Mutating a nanobody against a DUF1150 family protein

The target was a DUF1150 family protein from Paracoccaceae, possibly a single domain of it: MTDKTNPKAFPAASGQPIVYVREAQRETLPDELKRAPGPIYALHDEAGNQLALTPDRKLAFALARRNDFEPHSVH

The starting binder was this nanobody, numbered sequentially along its chain: QVQLVESGGGLVQAGASLRLSCAASGSALESDLHIMGWYRQAPGKQRELVAAISALDGSTNYADSVKGRFTISRDRAKNMVYLQMNSLKPEDTAVYYCNFLLFSIRGIDSSWGQGTQVTVSS

Predicted complex (target, then binder):
């Protein structure tokens, strides 16, 4: 077999796709969030695509779960 | 869609208190993935955050310039958000706007009220 395995995302044990929650860089934020107080959190899939931004870590987790993702925190 | 109506502005003297109210209506209020807040804009200045409250867990954030003087709160049953403003200063003079931010994987939906004037005389 010479077919290269695609090193893509693993589903969680629950069968739901894993997404990652990490603090976003200020320079990448949309205007609505550039002046928000405190850290802004980004939701990423396993391929590194940004799916969402929230001003609150709990809100990021809730958003992920309601869209059938399994959220994991990273630093 | 969310509609927001502010009330409670007026002319007061320095040191006084004032309470702003924001009545919210619309189907987007069914989601708790939103943040409501108060922003203000003085003439010739940029609009700035004053206070915000999360529908998810009720957590709050304040601008440094208002900490200890202003309190944001909400009545979920009435879909009202309040800003209690104590120890008012002339530099608090501005138009105050209620804001609603809804978060989704499609982005952020923002709604604004028309604003209510607060004037603090020295």
């Amino acid at each position: 077999m010479t077919d290269k395995t695609n090193p893509k995302a693993f589903p969680a044990a629950s069968g739901q796709p894993i997404v990652y929650v990490r603090e976003a860089q200020r320079e990448t934020l949309p205007d609505e969030l550039k002046r928000a107080p405190g850290p802004i959190y980004a939701l990423h899939d396993e391929a590194g695509n940004q799916l969402a931004l929230t001003p609150d870590r709990k809100l990021a987790f809730a958003l992920a779960r309601r869209n059938d993702f399994e959220p994991h925190s990273v630093h | 869609q969310v509609q927001l109506v502010e009330s409670g502005g007026g002319l007061v003297q320095a040191g006084a208190s004032l309470r702003l109210s924001c009545a919210a209506s619309g189907s987007a209020l069914e989601s708790d993935l939103h943040i409501m807040g108060w922003y203000r804009q003085a003439p010739g200045k940029q609009r700035e955050l004053v206070a915000a409250i999360s529908a998810l867990d009720g957590s709050t954030n304040y601008a440094d310039s208002v900490k200890g003087r202003f309190t944001i709160s909400r009545d979920r049953a009435k879909n009202m958000v309040y800003l209690q403003m104590n120890s008012l200063k002339p530099e608090d003079t501005a138009v105050y706007y209620c804001n609603f931010l809804l978060f989704s994987i499609r982005g952020i939906d923002s709604s604004w009220g028309q604003g209510t004037q607060v004037t603090v005389s020295s």

All structures and outcomes here were predicted by computer, and none has been tested in the laboratory.

Round 1 made the mutation F103P in the binder's CDR3, where Phe103 had packed against the target's Leu33, Thr54, Pro55 and Leu59. The change was predicted to weaken binding. Pro103 kept only the contact with Thr54, although the binder's Arg106 gained a backbone hydrogen bond to the target's Leu51. Proline's small ring probably could not cover the largely hydrophobic patch that the phenyl ring had spanned, and the starting design remained the running best.

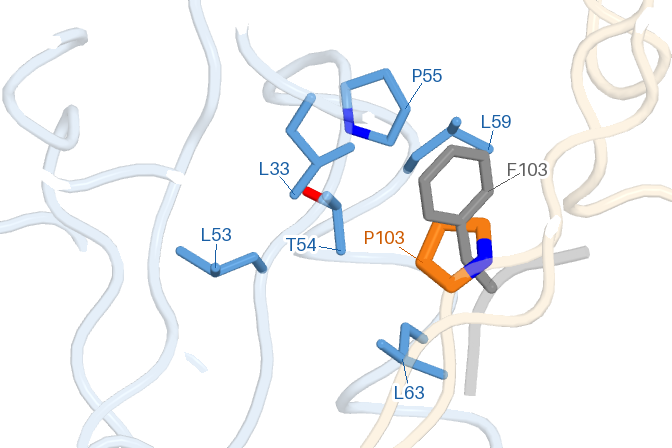
F103P beside the target's Leu33, Thr54, Pro55 and Leu59, with the old side chain gray, the new one orange and target residues blue. Dashes in these pictures mark polar contacts in a single prediction; the text goes by what most predictions agree on, which may be fewer bonds.

Round 2 combined I35V in CDR1 with D57A in CDR2. The binder's Ile35 had rested on the target's Pro55 and Leu59, and its Asp57 had formed a salt bridge with the target's Lys58. Predicted binding weakened greatly, and no reliable docked arrangement emerged. Valine is a carbon shorter than isoleucine and alanine has no charge, so looser packing, the missing salt bridge or both could have been responsible.

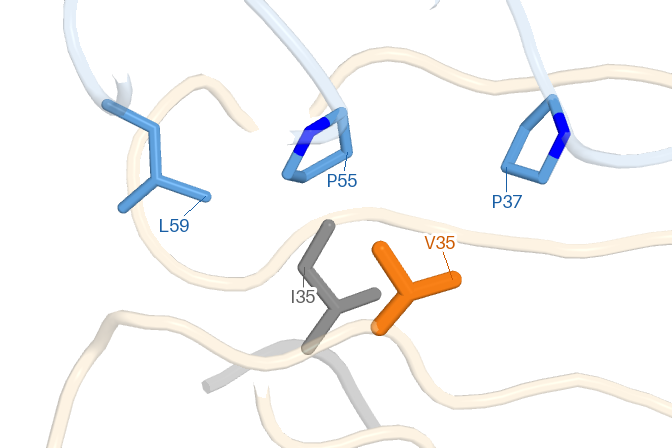
I35V with the target's Pro37, Pro55 and Leu59.

In round 3, I108T replaced a CDR3 isoleucine that lay against the target's Leu33. The variant was predicted to bind more weakly than the running best. Thr108 only grazed the target's Leu53, and the binder's Asn61 lost its contact with the target's Pro37. Threonine is branched like isoleucine but shorter and more polar, which likely made it a poorer partner for a leucine.

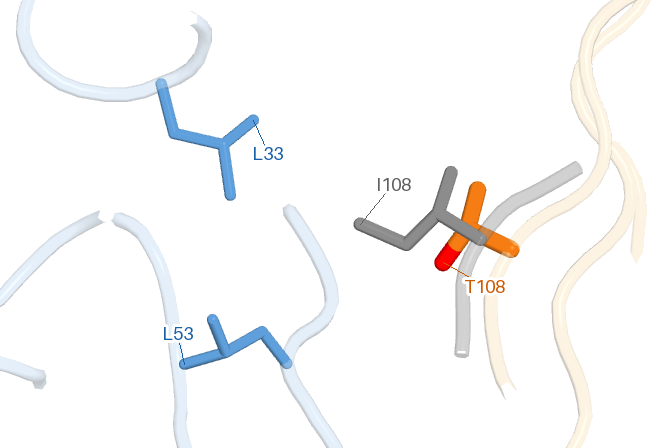
I108T with the target's Leu33 and Leu53.

Round 4 introduced S54R and N61F, both in CDR2. Ser54 had only brushed the target's Asp56, while Asn61 had packed against the target's Pro37. Together the mutations were predicted to weaken binding severely, leaving the binder's position uncertain. Arginine near an aspartate and phenylalanine near a proline both look reasonable as chemistry, but each adds considerable bulk, and there may have been no room for one or both.

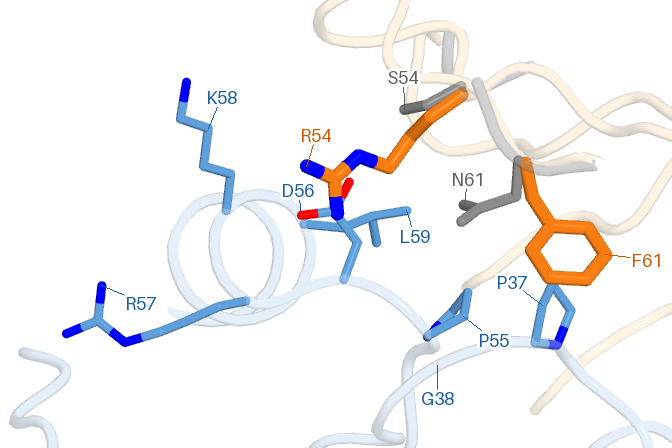
S54R and N61F, overlaid on the earlier design's pose, with target residues including Pro37, Asp56 and Lys58.

Round 5 tested I105N alone. This CDR3 isoleucine had packed against Leu63 and Asn67 on a target helix. A large weakening of binding was predicted, and the complex could no longer be modelled with confidence. Asparagine is not far from isoleucine in size, but its amide needs hydrogen-bond partners that a leucine side chain cannot supply, so the position appeared to depend on hydrophobic character.

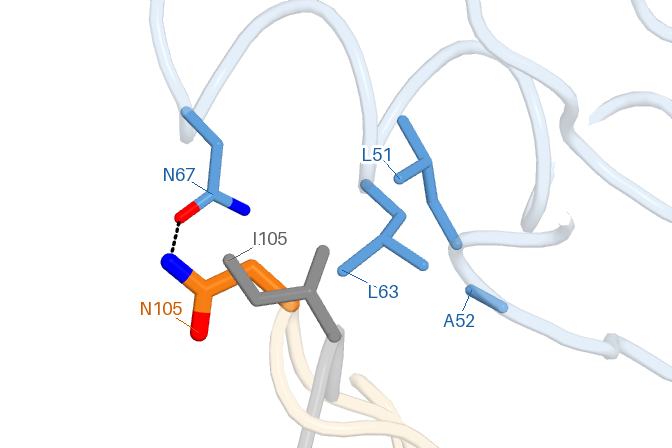
I105N with the target's Leu51, Ala52, Leu63 and Asn67.

Round 6 returned to the binder's Ile108, the neighbor of the target's Leu33, with I108S. This mutation was predicted to weaken binding. Ser108 made no lasting contact with the target. Elsewhere in CDR3, Phe103 reached the target's Leu53 and Ile105 reached its Leu51 and Phe69, yet these additions did not make up the difference. As with threonine, a smaller polar side chain apparently gave up useful hydrophobic packing.

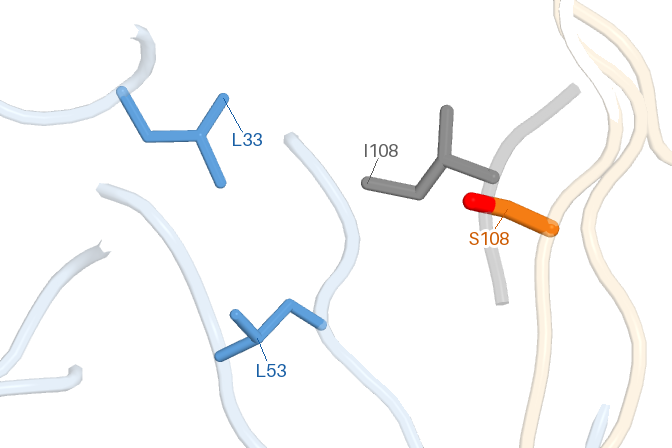
I108S with the target's Leu33 and Leu53.

Round 7 paired L33F in CDR1 with I105R in CDR3. The binder's Leu33 had lain along the target's helix, touching Leu59, Ala62, Leu63 and Arg66, and Ile105 had met Leu63 and Asn67 on the same helix. The prediction was for far weaker binding, with no dependable placement of the nanobody. Phenylalanine may have been too large for the leucine's site, and arginine brought a charge to a position that had already responded badly to a polar residue. Their separate effects could not be told apart.

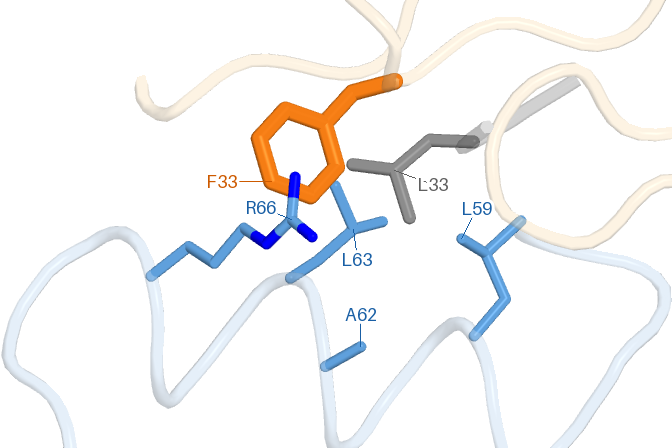
L33F with the target's Leu59, Ala62, Leu63 and Arg66.

In round 8, L33D changed the same helix-facing leucine of the binder, and S104V replaced a CDR3 serine that lightly touched the target's Ala52 and Leu63. Binding was predicted to weaken sharply, and no convincing complex formed. Aspartate might in principle have paired with the target's Arg66, but it would also have pressed a charge against Leu59, Ala62 and Leu63. That was a plausible cause, although the valine was not tested separately.

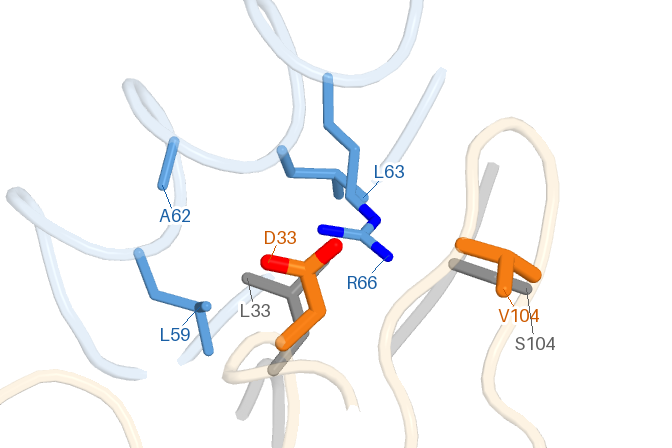
L33D and S104V with the target's Leu59, Ala62, Leu63 and Arg66.

Round 9 brought together D32N and F103L. Asp32, in CDR1, had made a salt bridge with the target's Arg66, and Phe103 had covered the patch around the target's Pro55 and Leu59. This pair was predicted to weaken binding by a wide margin, and the binding mode became uncertain. Both substitutions are conservative, but one removed a charge and the other a broad aromatic surface, and the two losses may have compounded.

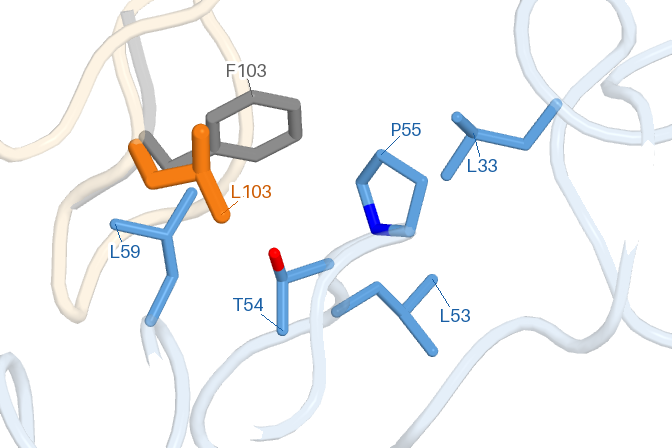
F103L with the target's Leu33, Leu53, Thr54, Pro55 and Leu59.

Round 10 made I35L and F103Y, at two binder positions that shared the target's Pro55 and Leu59 as partners. Modelled binding was much weaker than in the running best, and the nanobody had no well-defined place on the target. Leucine merely moves the branch point of isoleucine, and tyrosine merely adds a hydroxyl to phenylalanine. The result suggested that at least one of these sites was sensitive to exact shape or polarity.

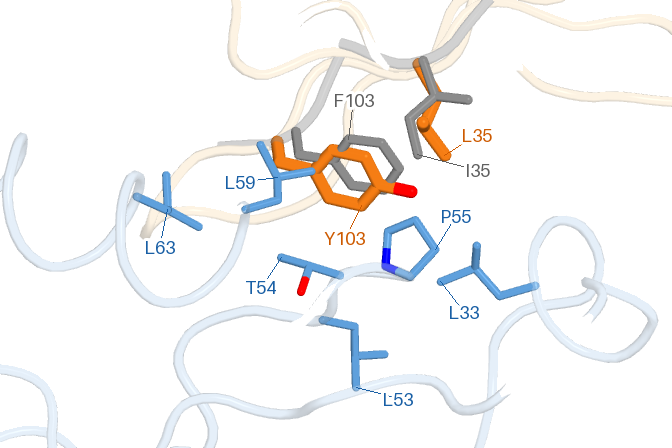
F103Y and I35L with target residues including Leu33, Thr54, Pro55 and Leu59.

Round 11 combined F103L with I105G in CDR3. Phe103 had reached from the target's Leu33 to its Leu59, and Ile105 had sat against its Leu63 and Asn67. The mutations were predicted to weaken binding drastically, again without a trustworthy docked structure. Shrinking one side chain and deleting the other probably stripped away much of the loop's hydrophobic surface, and glycine may also have made the loop more flexible.

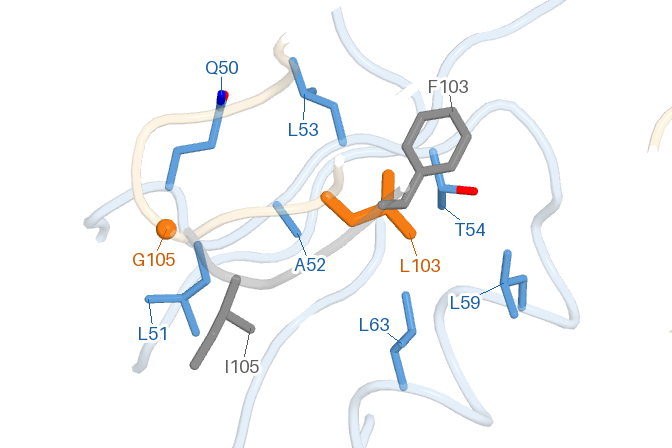
F103L and I105G with target residues including Leu51, Thr54, Leu59 and Leu63.

Round 12 examined D32N on its own, altering the binder's salt bridge partner for the target's Arg66. Weaker binding was predicted. Asn32 held no steady contact, and the binder's Ser31 formed a hydrogen bond to Arg66 instead. Since asparagine has nearly the shape of aspartate, the charge was probably what mattered. The setback was milder than in round 9, implying that F103L had added to the loss there.

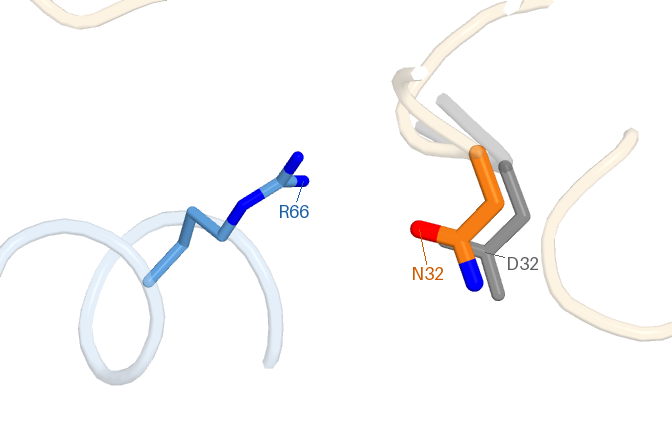
D32N with the target's Arg66.

In round 13, S54H replaced the CDR2 serine that just reached the target's Asp56. This single mutation was predicted to weaken binding greatly, and no credible complex was obtained. So faint an original contact did not explain the size of the effect. Both histidine and, in round 4, arginine were much larger than serine, so a small residue may have been needed to avoid crowding or to preserve the loop's shape.

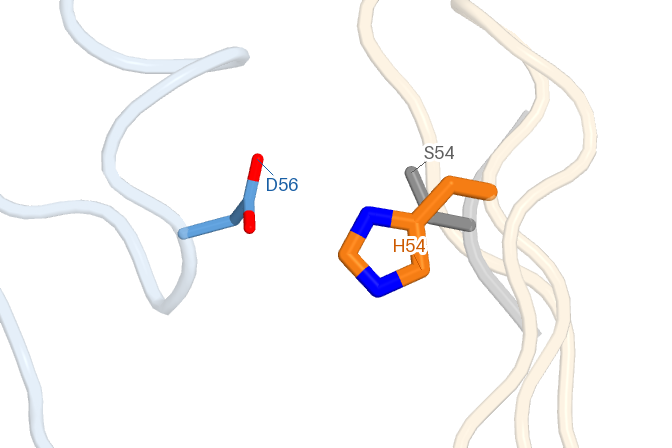
S54H with the target's Asp56.

Round 14 made S110E in CDR3, where the serine had no consistent contact with the target. The mutation was predicted to strengthen binding, and the variant became the running best. Glu110 formed a salt bridge with the target's Arg35 and packed against its Glu32, while the binder's framework residue Tyr39 also came to rest on Arg35. The longer, acidic side chain had reached a charge that serine left unused, and this apparently outweighed the repulsion from the nearby Glu32.

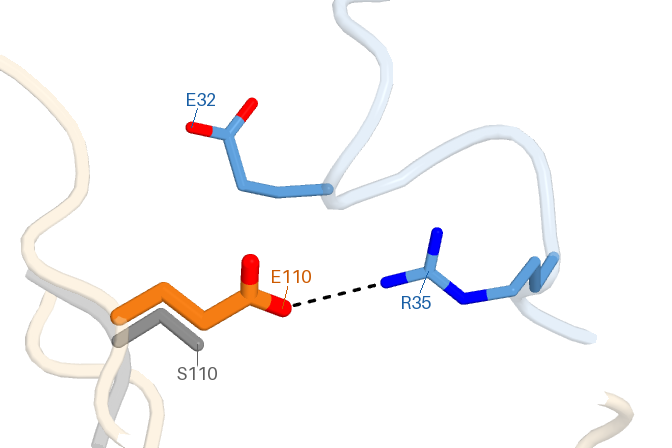
S110E with the target's Glu32 and Arg35.

Round 15 added S104F and R106G to the design carrying Glu110. In its CDR3, Ser104 had skimmed the target's Leu51, Ala52 and Leu63, and Arg106 had made no steady contact. Predicted binding strengthened, and both mutations were carried forward into the running best. Phe104 touched the same residues as lightly as serine had, but Gly106 made a backbone hydrogen bond with Leu51, on a target strand, and the binder's Ile105 now packed against that leucine too. Glycine's flexibility may have let the loop settle against the strand. However, Arg106 had made the same bond in round 1, and neither mutation was tried alone, so the credit belonged to the pair.

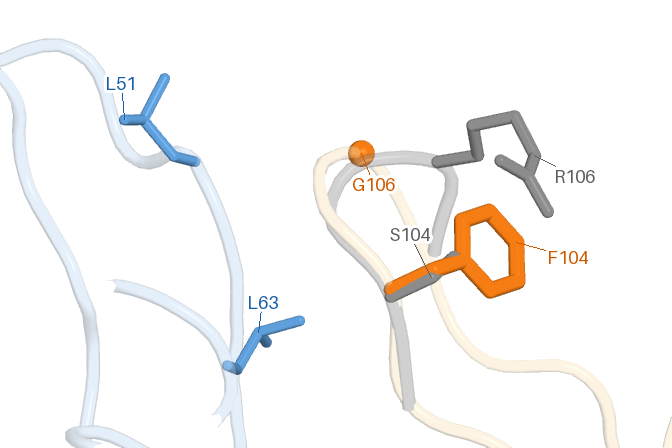
S104F and R106G with the target's Leu51 and Leu63.

Round 16 tested L101S, at a CDR3 leucine that packed against the target's Glu32 in the running best. It was predicted to weaken binding and was not kept. Ser101 lost that contact, and the binder's Asn61, Phe103 and Ile108 lost theirs with the target's Pro37, Leu33 and Glu32, respectively. Such scattered losses suggested that the leucine had helped to brace the loop as well as touching the target.

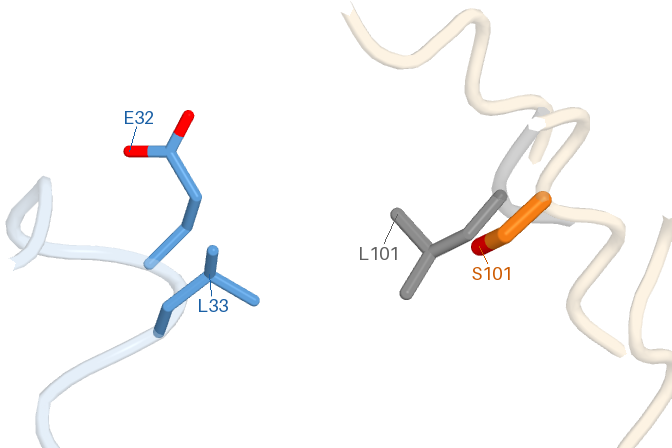
L101S with the target's Glu32 and Leu33.

Round 17 made E30D in CDR1, at a glutamate with no regular partner on the target. Predicted binding was essentially unchanged, and the running best stood. Asp30 made no stable contact either, as might be expected when an acidic side chain outside the interface is simply shortened.

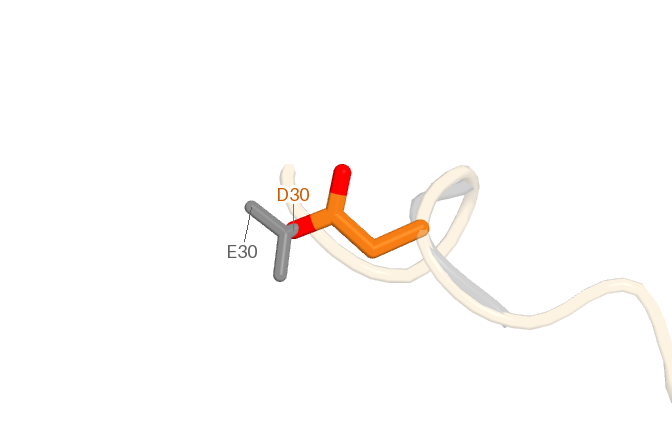
E30D, with no target residue close enough to be drawn.

The best design overall was that of round 15, carrying S104F, R106G and S110E. It was predicted to bind far more strongly than the starting nanobody, although confidence in its modelled interface was only moderate. Its sequence was: QVQLVESGGGLVQAGASLRLSCAASGSALESDLHIMGWYRQAPGKQRELVAAISALDGSTNYADSVKGRFTISRDRAKNMVYLQMNSLKPEDTAVYYCNFLLFFIGGIDESWGQGTQVTVSS

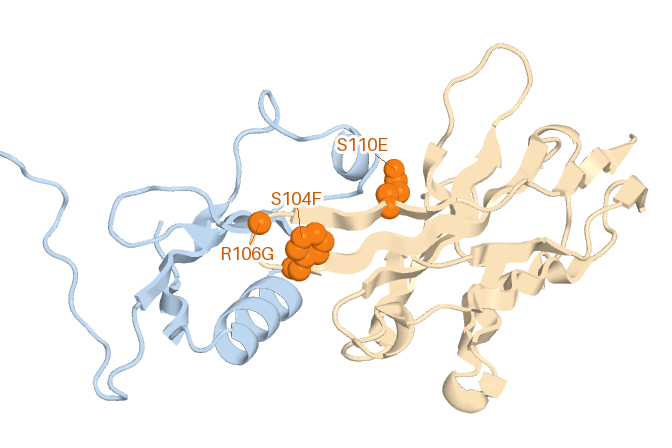
The whole final complex, with the target pale blue, the binder pale orange and the side chains that differ from the start shown as orange spheres.

Taken together, the predictions favored a hydrophobic center fitted to the target's Leu33, Pro55, Leu59, Ala62 and Leu63. On the binder, this meant a broad aromatic ring at Phe103 and aliphatic side chains at Leu101, Ile105 and Ile108, each supported by a single-mutation round. The binder's Leu33 and Ile35 belonged to the same surface, though they were only ever changed in pairs with other residues. Around that center, the predictions favored acidic binder residues facing the target's basic ones: Asp32 opposite Arg66, Glu110 opposite Arg35 and, less certainly, Asp57 opposite Lys58. They also favored Phe104 and Gly106 together, with the CDR3 backbone bonded to the target's Leu51. They argued against shrinking the hydrophobic side chains or making them polar, neutralizing the binder's Asp32, and placing a bulky residue at the binder's position 54.